Client: The target is a DUF5678 domain-containing protein from the Terrabacteria group: MANQYEIRLKGHLSSQWASYFEGFKLVLGENGETVLTGEVIDQSALHGLLDRIRDLGLPLLAVNLLQNEKGRGSGPAQTETENEN

The starting design is a 94-residue minibinder: SMEQERLAKKLKKAYERVMASKDKEEFVRNYREFYRVLKEVVKEFGPDPELDNVANFLRVLLKASKILPLGVLYYLVKRFYKDLKRILKEIQAQ

Here is the predicted structure of the unmutated complex.
């Protein structure tokens, strides 16, 4: 199941870098940051993303996991009297 | 210097504990200790821009450790420790 990640970098990348990070949205923040947002399918893709970011040389500020939109919206309306812990 | 050599050895031992960790909880605990030692190393060997950059990357990865898979953390810490060794050696050669 794919996870959506947010990566924050110090400084602004040129928007031409969007194709360099295929599948990721690149947003230039008002505070001088670049925010990359996108889905990462598996661990190998996450390795490649973080390696590529390291090779850019811009300082990494944060890595965040955004909420998965699949399979999370419907808990059972279930009840409670369910057994204890 | 002798203090630099002492801290590099301390860092190596902390790194070895990270790599010997059996699960994510142990890994993150050992990684936090490794990072504490790394801060001492940065103070003693620095200032150095390349050292500061690697240390910052490792700090951010530690803060994100709960949301990163263990395999990714293991790979990246190992990769950056190799960078640290090279950088520290270059600083001592100056």
């Amino acid at each position: 199941m794919a996870n959506q990640y947010e990566i924050r970098l110090k400084g602004h990348l040129s928007s031409q870098w969007a194709s360099y990070f295929e599948g990721f949205k690149l947003v230039l923040g008002e505070n001088g940051e670049t925010v990359l947002t996108g889905e990462v399918i598996d661990q190998s893709a996450l390795h490649g993303l973080l390696d590529r970011i390291r090779d850019l040389g811009l300082p990494l500020l944060a890595v965040n996991l955004l909420q998965n939109e699949k399979g999370r919206g419907s808990g059972p309306a279930q009840t409670e009297t369910e057994n204890e812990n | 210097s002798m203090e630099q050599e002492r801290l590099a050895k301390k860092l190596k031992k902390a790194y070895e504990r990270v790599m010997a960790s059996k699960d994510k909880e142990e890994f993150v605990r050992n990684y936090r200790e490794f990072y504490r030692v790394l801060k001492e190393v940065v103070k003693e060997f620095g200032p150095d821009p390349e050292l500061d950059n690697v240390a910052n990357f490792l700090r951010v990865l530690l803060k994100a450790s709960k949301i990163l898979p263990l395999g990714v953390l293991y790979y990246l810490v190992k990769r950056f420790y190799k960078d640290l060794k090279r950088i520290l050696k270059e600083i001592q050669a100056q």

What does the site look like?

Consultant: The structures and outcomes I describe are a model's predictions, plausible but untested by experiment. The binder's third helix lies along target L60, L61, A62 and V63, with binder I67 reaching target Y5 and L65. Its fourth helix covers a helical stretch of the target, where hydrophobic L46 and L50 sit beside H47 and the charged D51, R54 and D55. Binder R79 and D83 form salt bridges with those charges.

Client: What does the first step, V72->Y in the binder's fourth helix, do?

Consultant: Predicted affinity decreases. Valine nestles against target Q43, L46 and H47. Tyrosine trades H47 for D42, while binder P69 loses target Q43 and L46, so the ring probably crowds this corner. The starting design stays.

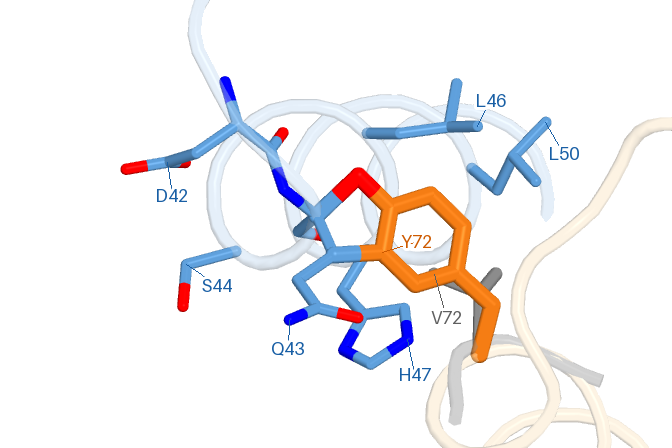
V72->Y, with the old side chain in gray, the new one in orange, and target residues including Q43, L46 and H47 in blue. Only one of the repeated predictions is pictured each time, with dashes for its possible hydrogen bonds; the description keeps to bonds found in a majority of the models.

Client: And Y75->D, a turn along the same helix?

Consultant: Predicted affinity hardly changes, and tyrosine is retained. Aspartate still touches target H47, but the hydrogen bond to target D51 goes, as does the salt bridge from binder R79 to target D55. Neither link appears essential here.

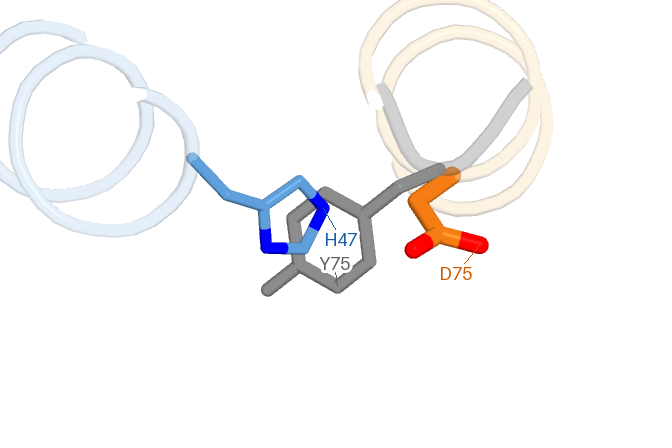
Y75->D beside target H47, with the old binder laid onto the new pose.

Client: What about F80->N, also in the fourth helix?

Consultant: This substitution is computed to be favorable. Phenylalanine rests against target R54, whereas asparagine hydrogen-bonds to it, and a small polar partner may suit that charged group better. Binder F57 also gains target L50, though binder I67 loses its packing against target Y5. This becomes the best design so far.

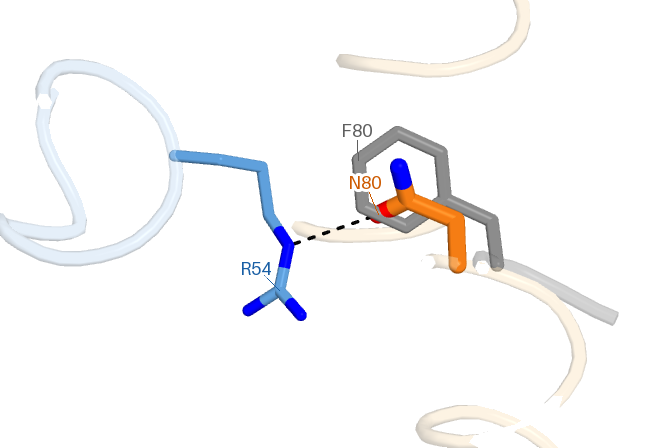
F80->N beside target R54.

Client: With N80 in place, how does A64->T in the third helix fare?

Consultant: The variant is predicted to bind more weakly, so alanine stays. Alanine only grazes target V63. Threonine presses against it while binder I67 loses that contact, suggesting that the larger residue displaces a useful neighbor.

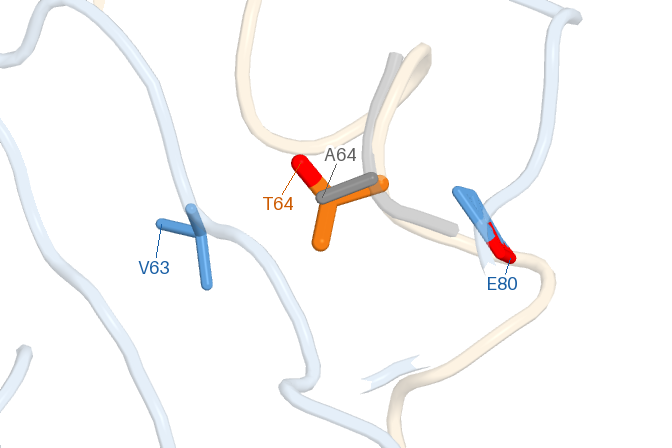
A64->T with target V63 and E80.

Client: What happens with K66->H, near the end of that helix?

Consultant: The computed effect is about neutral, and the substitution is not kept. Lysine touches target E84, while histidine finds no lasting partner, so that contact seems to matter little.

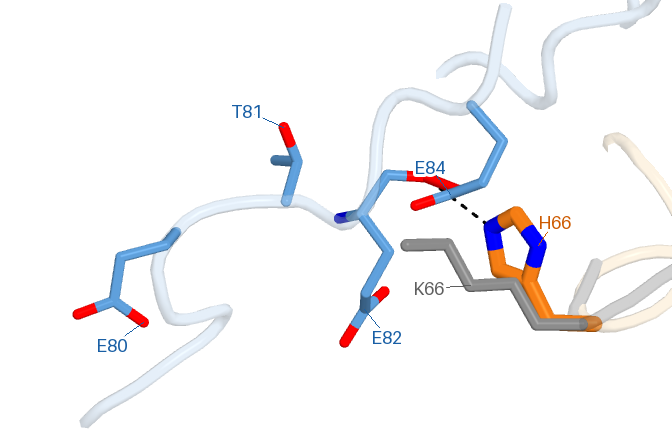
K66->H with target E80, T81, E82 and E84.

Client: Suppose F57->S and I67->Q come together in the third helix?

Consultant: Predicted affinity decreases sharply, and both are dropped. F57 lies against target L50, R54 and L60, and I67 against target V63, N64 and L65. With polar replacements, the binder cannot be placed reliably. Lost hydrophobic contact is a likely cause, but this step cannot apportion the blame.

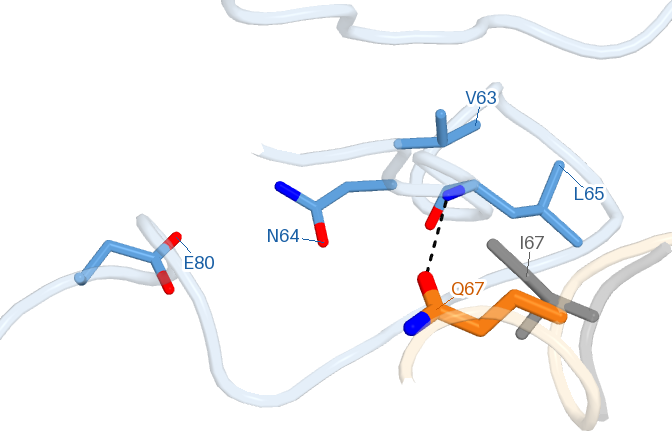
I67->Q with target V63, N64 and L65.

Client: And F57->A by itself?

Consultant: It is computed to be strongly unfavorable. Again no dependable binding arrangement emerges. A methyl group presumably cannot replace the ring that covers target L50, L60 and part of R54, so F57 stays.

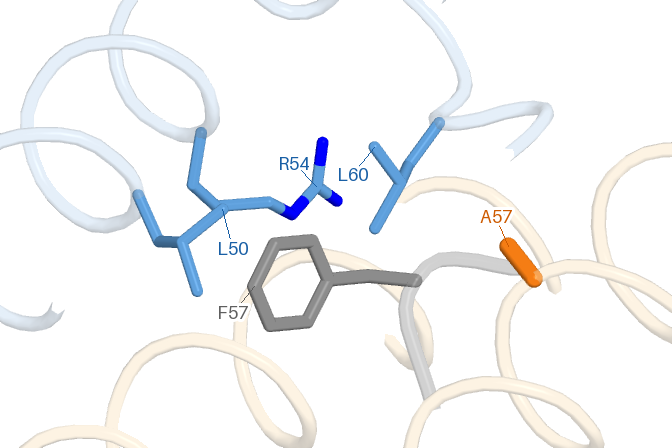
F57->A with target L50, R54 and L60.

Client: Back at binder position 64, what does A64->F do?

Consultant: This variant is predicted to bind far more weakly and is set aside. Where alanine brushes target V63, phenylalanine contacts both A62 and V63, but the binder shifts and its V60 loses target A62. Taken with threonine, this suggests there is room only for a small residue.

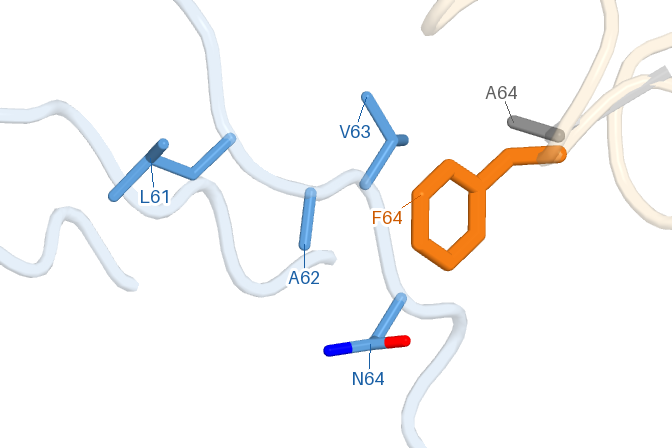
A64->F with target A62 and V63, with the old binder laid onto the new pose.

Client: How about V60->I in the third helix with N80->K in the fourth?

Consultant: The pair is computed to be highly unfavorable, and neither is kept. V60 fits against target L60, L61 and A62, and N80 hydrogen-bonds to target R54, but the variant's placement is too uncertain to read contacts from. Isoleucine might crowd the strand, or lysine might repel R54.

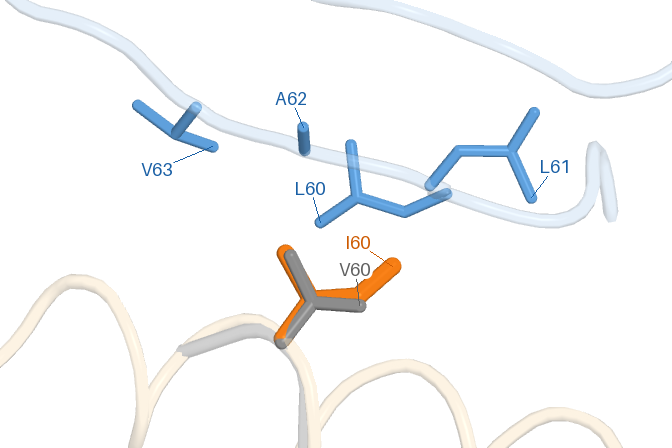
V60->I with target L60, L61, A62 and V63, with the variant laid onto the earlier design's pose.

Client: What comes of N53->K with I67->N, both in the third helix?

Consultant: A large decrease in predicted affinity, so both are discarded. N53 skims target R54, G57, L58 and P59, whereas lysine holds no contact. N67 makes backbone-mediated hydrogen bonds with target Y5 and V63, but of isoleucine's packing partners it keeps only L65. Either substitution could be responsible.

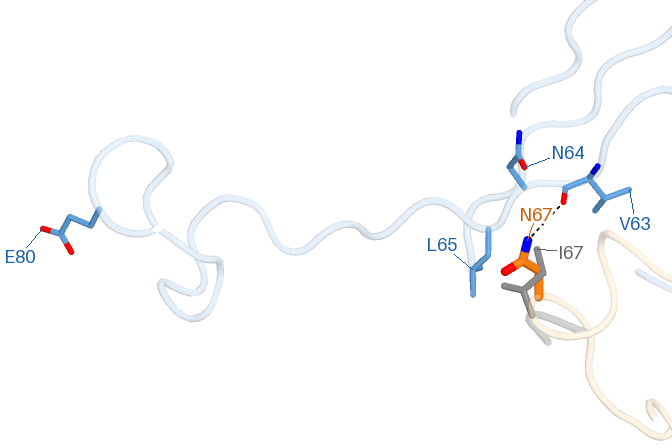
I67->N with target V63, N64 and L65.

Client: And I67->L alone?

Consultant: Predicted affinity decreases steeply, and isoleucine stays. Leucine keeps target N64 and L65 and adds a backbone hydrogen bond with Y5, but loses V63. Target L50 also exchanges binder F57 for binder L68. Hydrophobicity alone seems insufficient here, and isoleucine's branching near the backbone may be what fits V63.

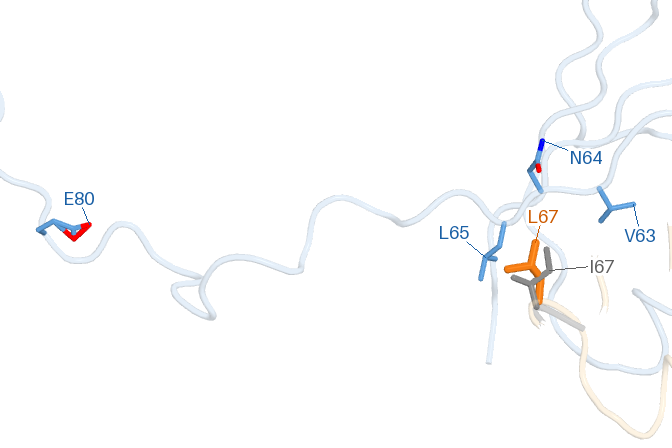
I67->L with target V63, N64 and L65.

Client: What about V54->T and K66->G together in the third helix?

Consultant: This design is predicted to bind more tightly and becomes the best design so far. Binder V54 only just reaches target R54, while the similarly sized threonine hydrogen-bonds to it. Glycine gives up lysine's contact with target E84. The new bond is a plausible explanation, but neither substitution is tried alone.

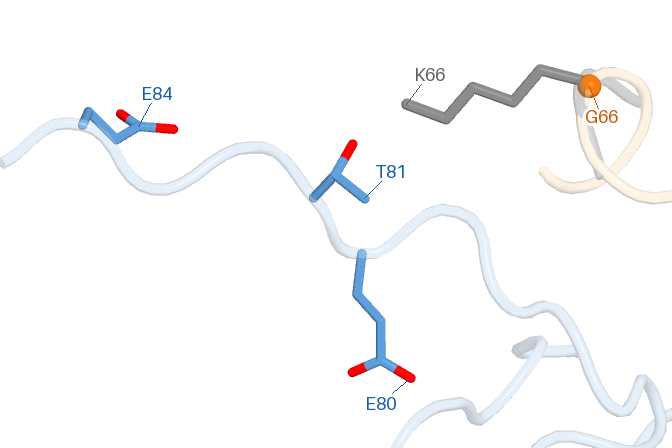
K66->G with target E80, T81 and E84.

Client: From there, what does Y75->L do in the fourth helix?

Consultant: Predicted affinity increases, making this the best design so far. By now Y75 contacts only target H47, and leucine does the same. Neighboring binder L76 gains target H47 and D51, so a compact hydrophobic residue may let the helix settle better.

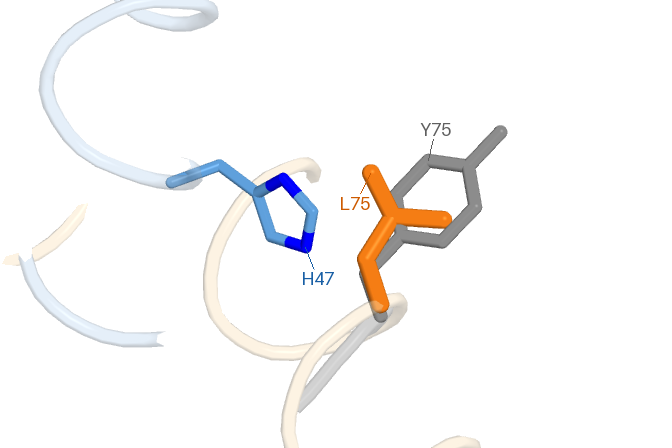
Y75->L beside target H47.

Client: And F57->W in the third helix with L76->A in the fourth?

Consultant: Together they are computed to be unfavorable, and neither carries forward. Tryptophan keeps target R54 and L60 and adds I53, but binder T54 loses its packing against R54. Alanine gives up leucine's contacts with target H47, L50 and D51. This step alone cannot separate the effects.

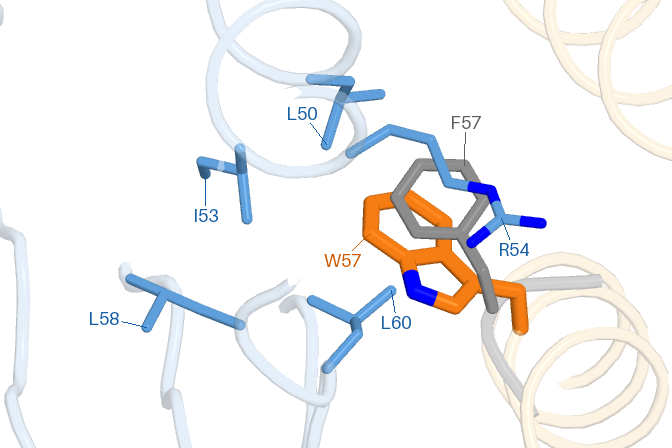
F57->W with target I53, R54 and L60.

Client: What does L76->K do?

Consultant: The variant is predicted to bind more weakly, so leucine remains. Lysine still contacts target H47 and L50, adding a hydrogen bond to H47 and a salt bridge with D51, while binder V72 loses H47. Partly burying a charge beside L50 may cost more than those bonds return.

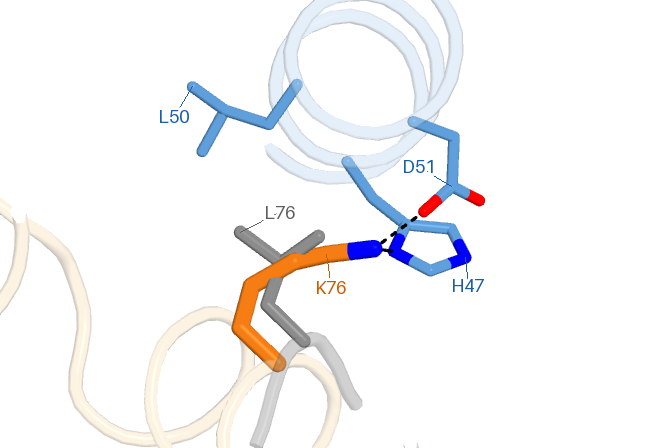
L76->K with target H47, L50 and D51.

Client: And L76->A on its own?

Consultant: Predicted affinity stays about level, and the best design so far stands. Leucine's contacts vanish, but binder L61 reaches target L50 and binder A64 meets target V63, perhaps compensating. This points to tryptophan, alone or in combination, as the likely problem in the earlier pair.

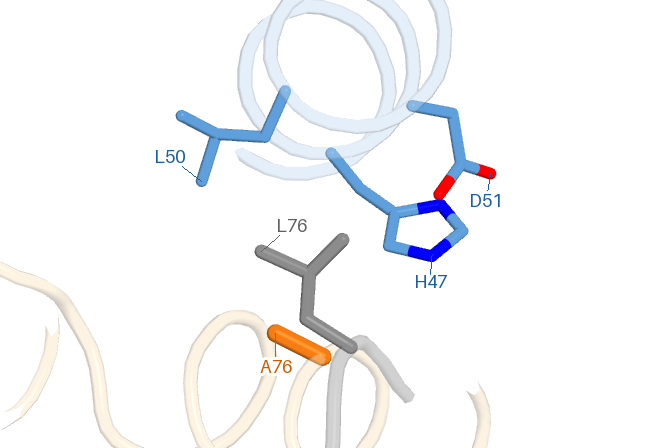
L76->A with target H47, L50 and D51.

Client: Which design is best overall?

Consultant: The one carrying V54->T, K66->G, Y75->L and F80->N, which is predicted to bind far more tightly than the start: SMEQERLAKKLKKAYERVMASKDKEEFVRNYREFYRVLKEVVKEFGPDPELDNTANFLRVLLKASGILPLGVLYLLVKRNYKDLKRILKEIQAQ

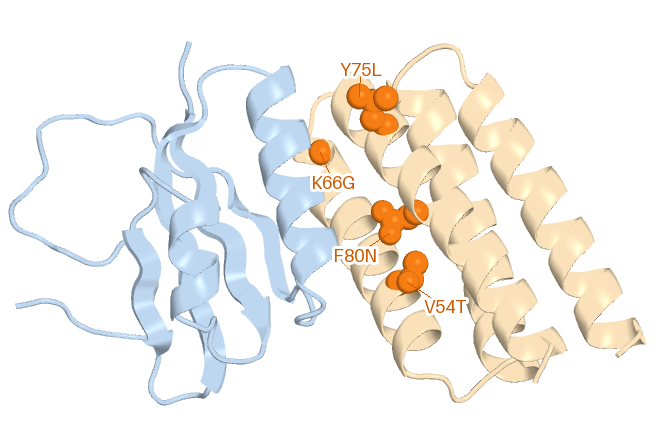
The final complex, with the target in pale blue, the binder in pale orange and side chains that differ from the start as orange spheres.

Client: So what does this target want from a binder?

Consultant: The predictions favor closely fitted hydrophobic residues, most clearly binder F57 against target R54 and L60, and binder I67 against target V63, N64 and L65. Binder V60 sits between them, and position 64 does best small. Along the target's helix, they favor valine over tyrosine at binder position 72, and leucine at 75.

Around target R54, they favor polar partners: binder N80 and possibly T54, alongside the salt bridge from D83. Binder R79 pairs with target D51 and D55, and binder N53 and N56 hydrogen-bond to the target's backbone, though D83, R79, N53 and N56 are never varied alone.

They disfavor bulk at binder position 64, removing the ring at 57, reshaping I67 and placing lysine at 76. An added hydrogen bond or salt bridge does not reliably raise predicted affinity when nearby packing is lost.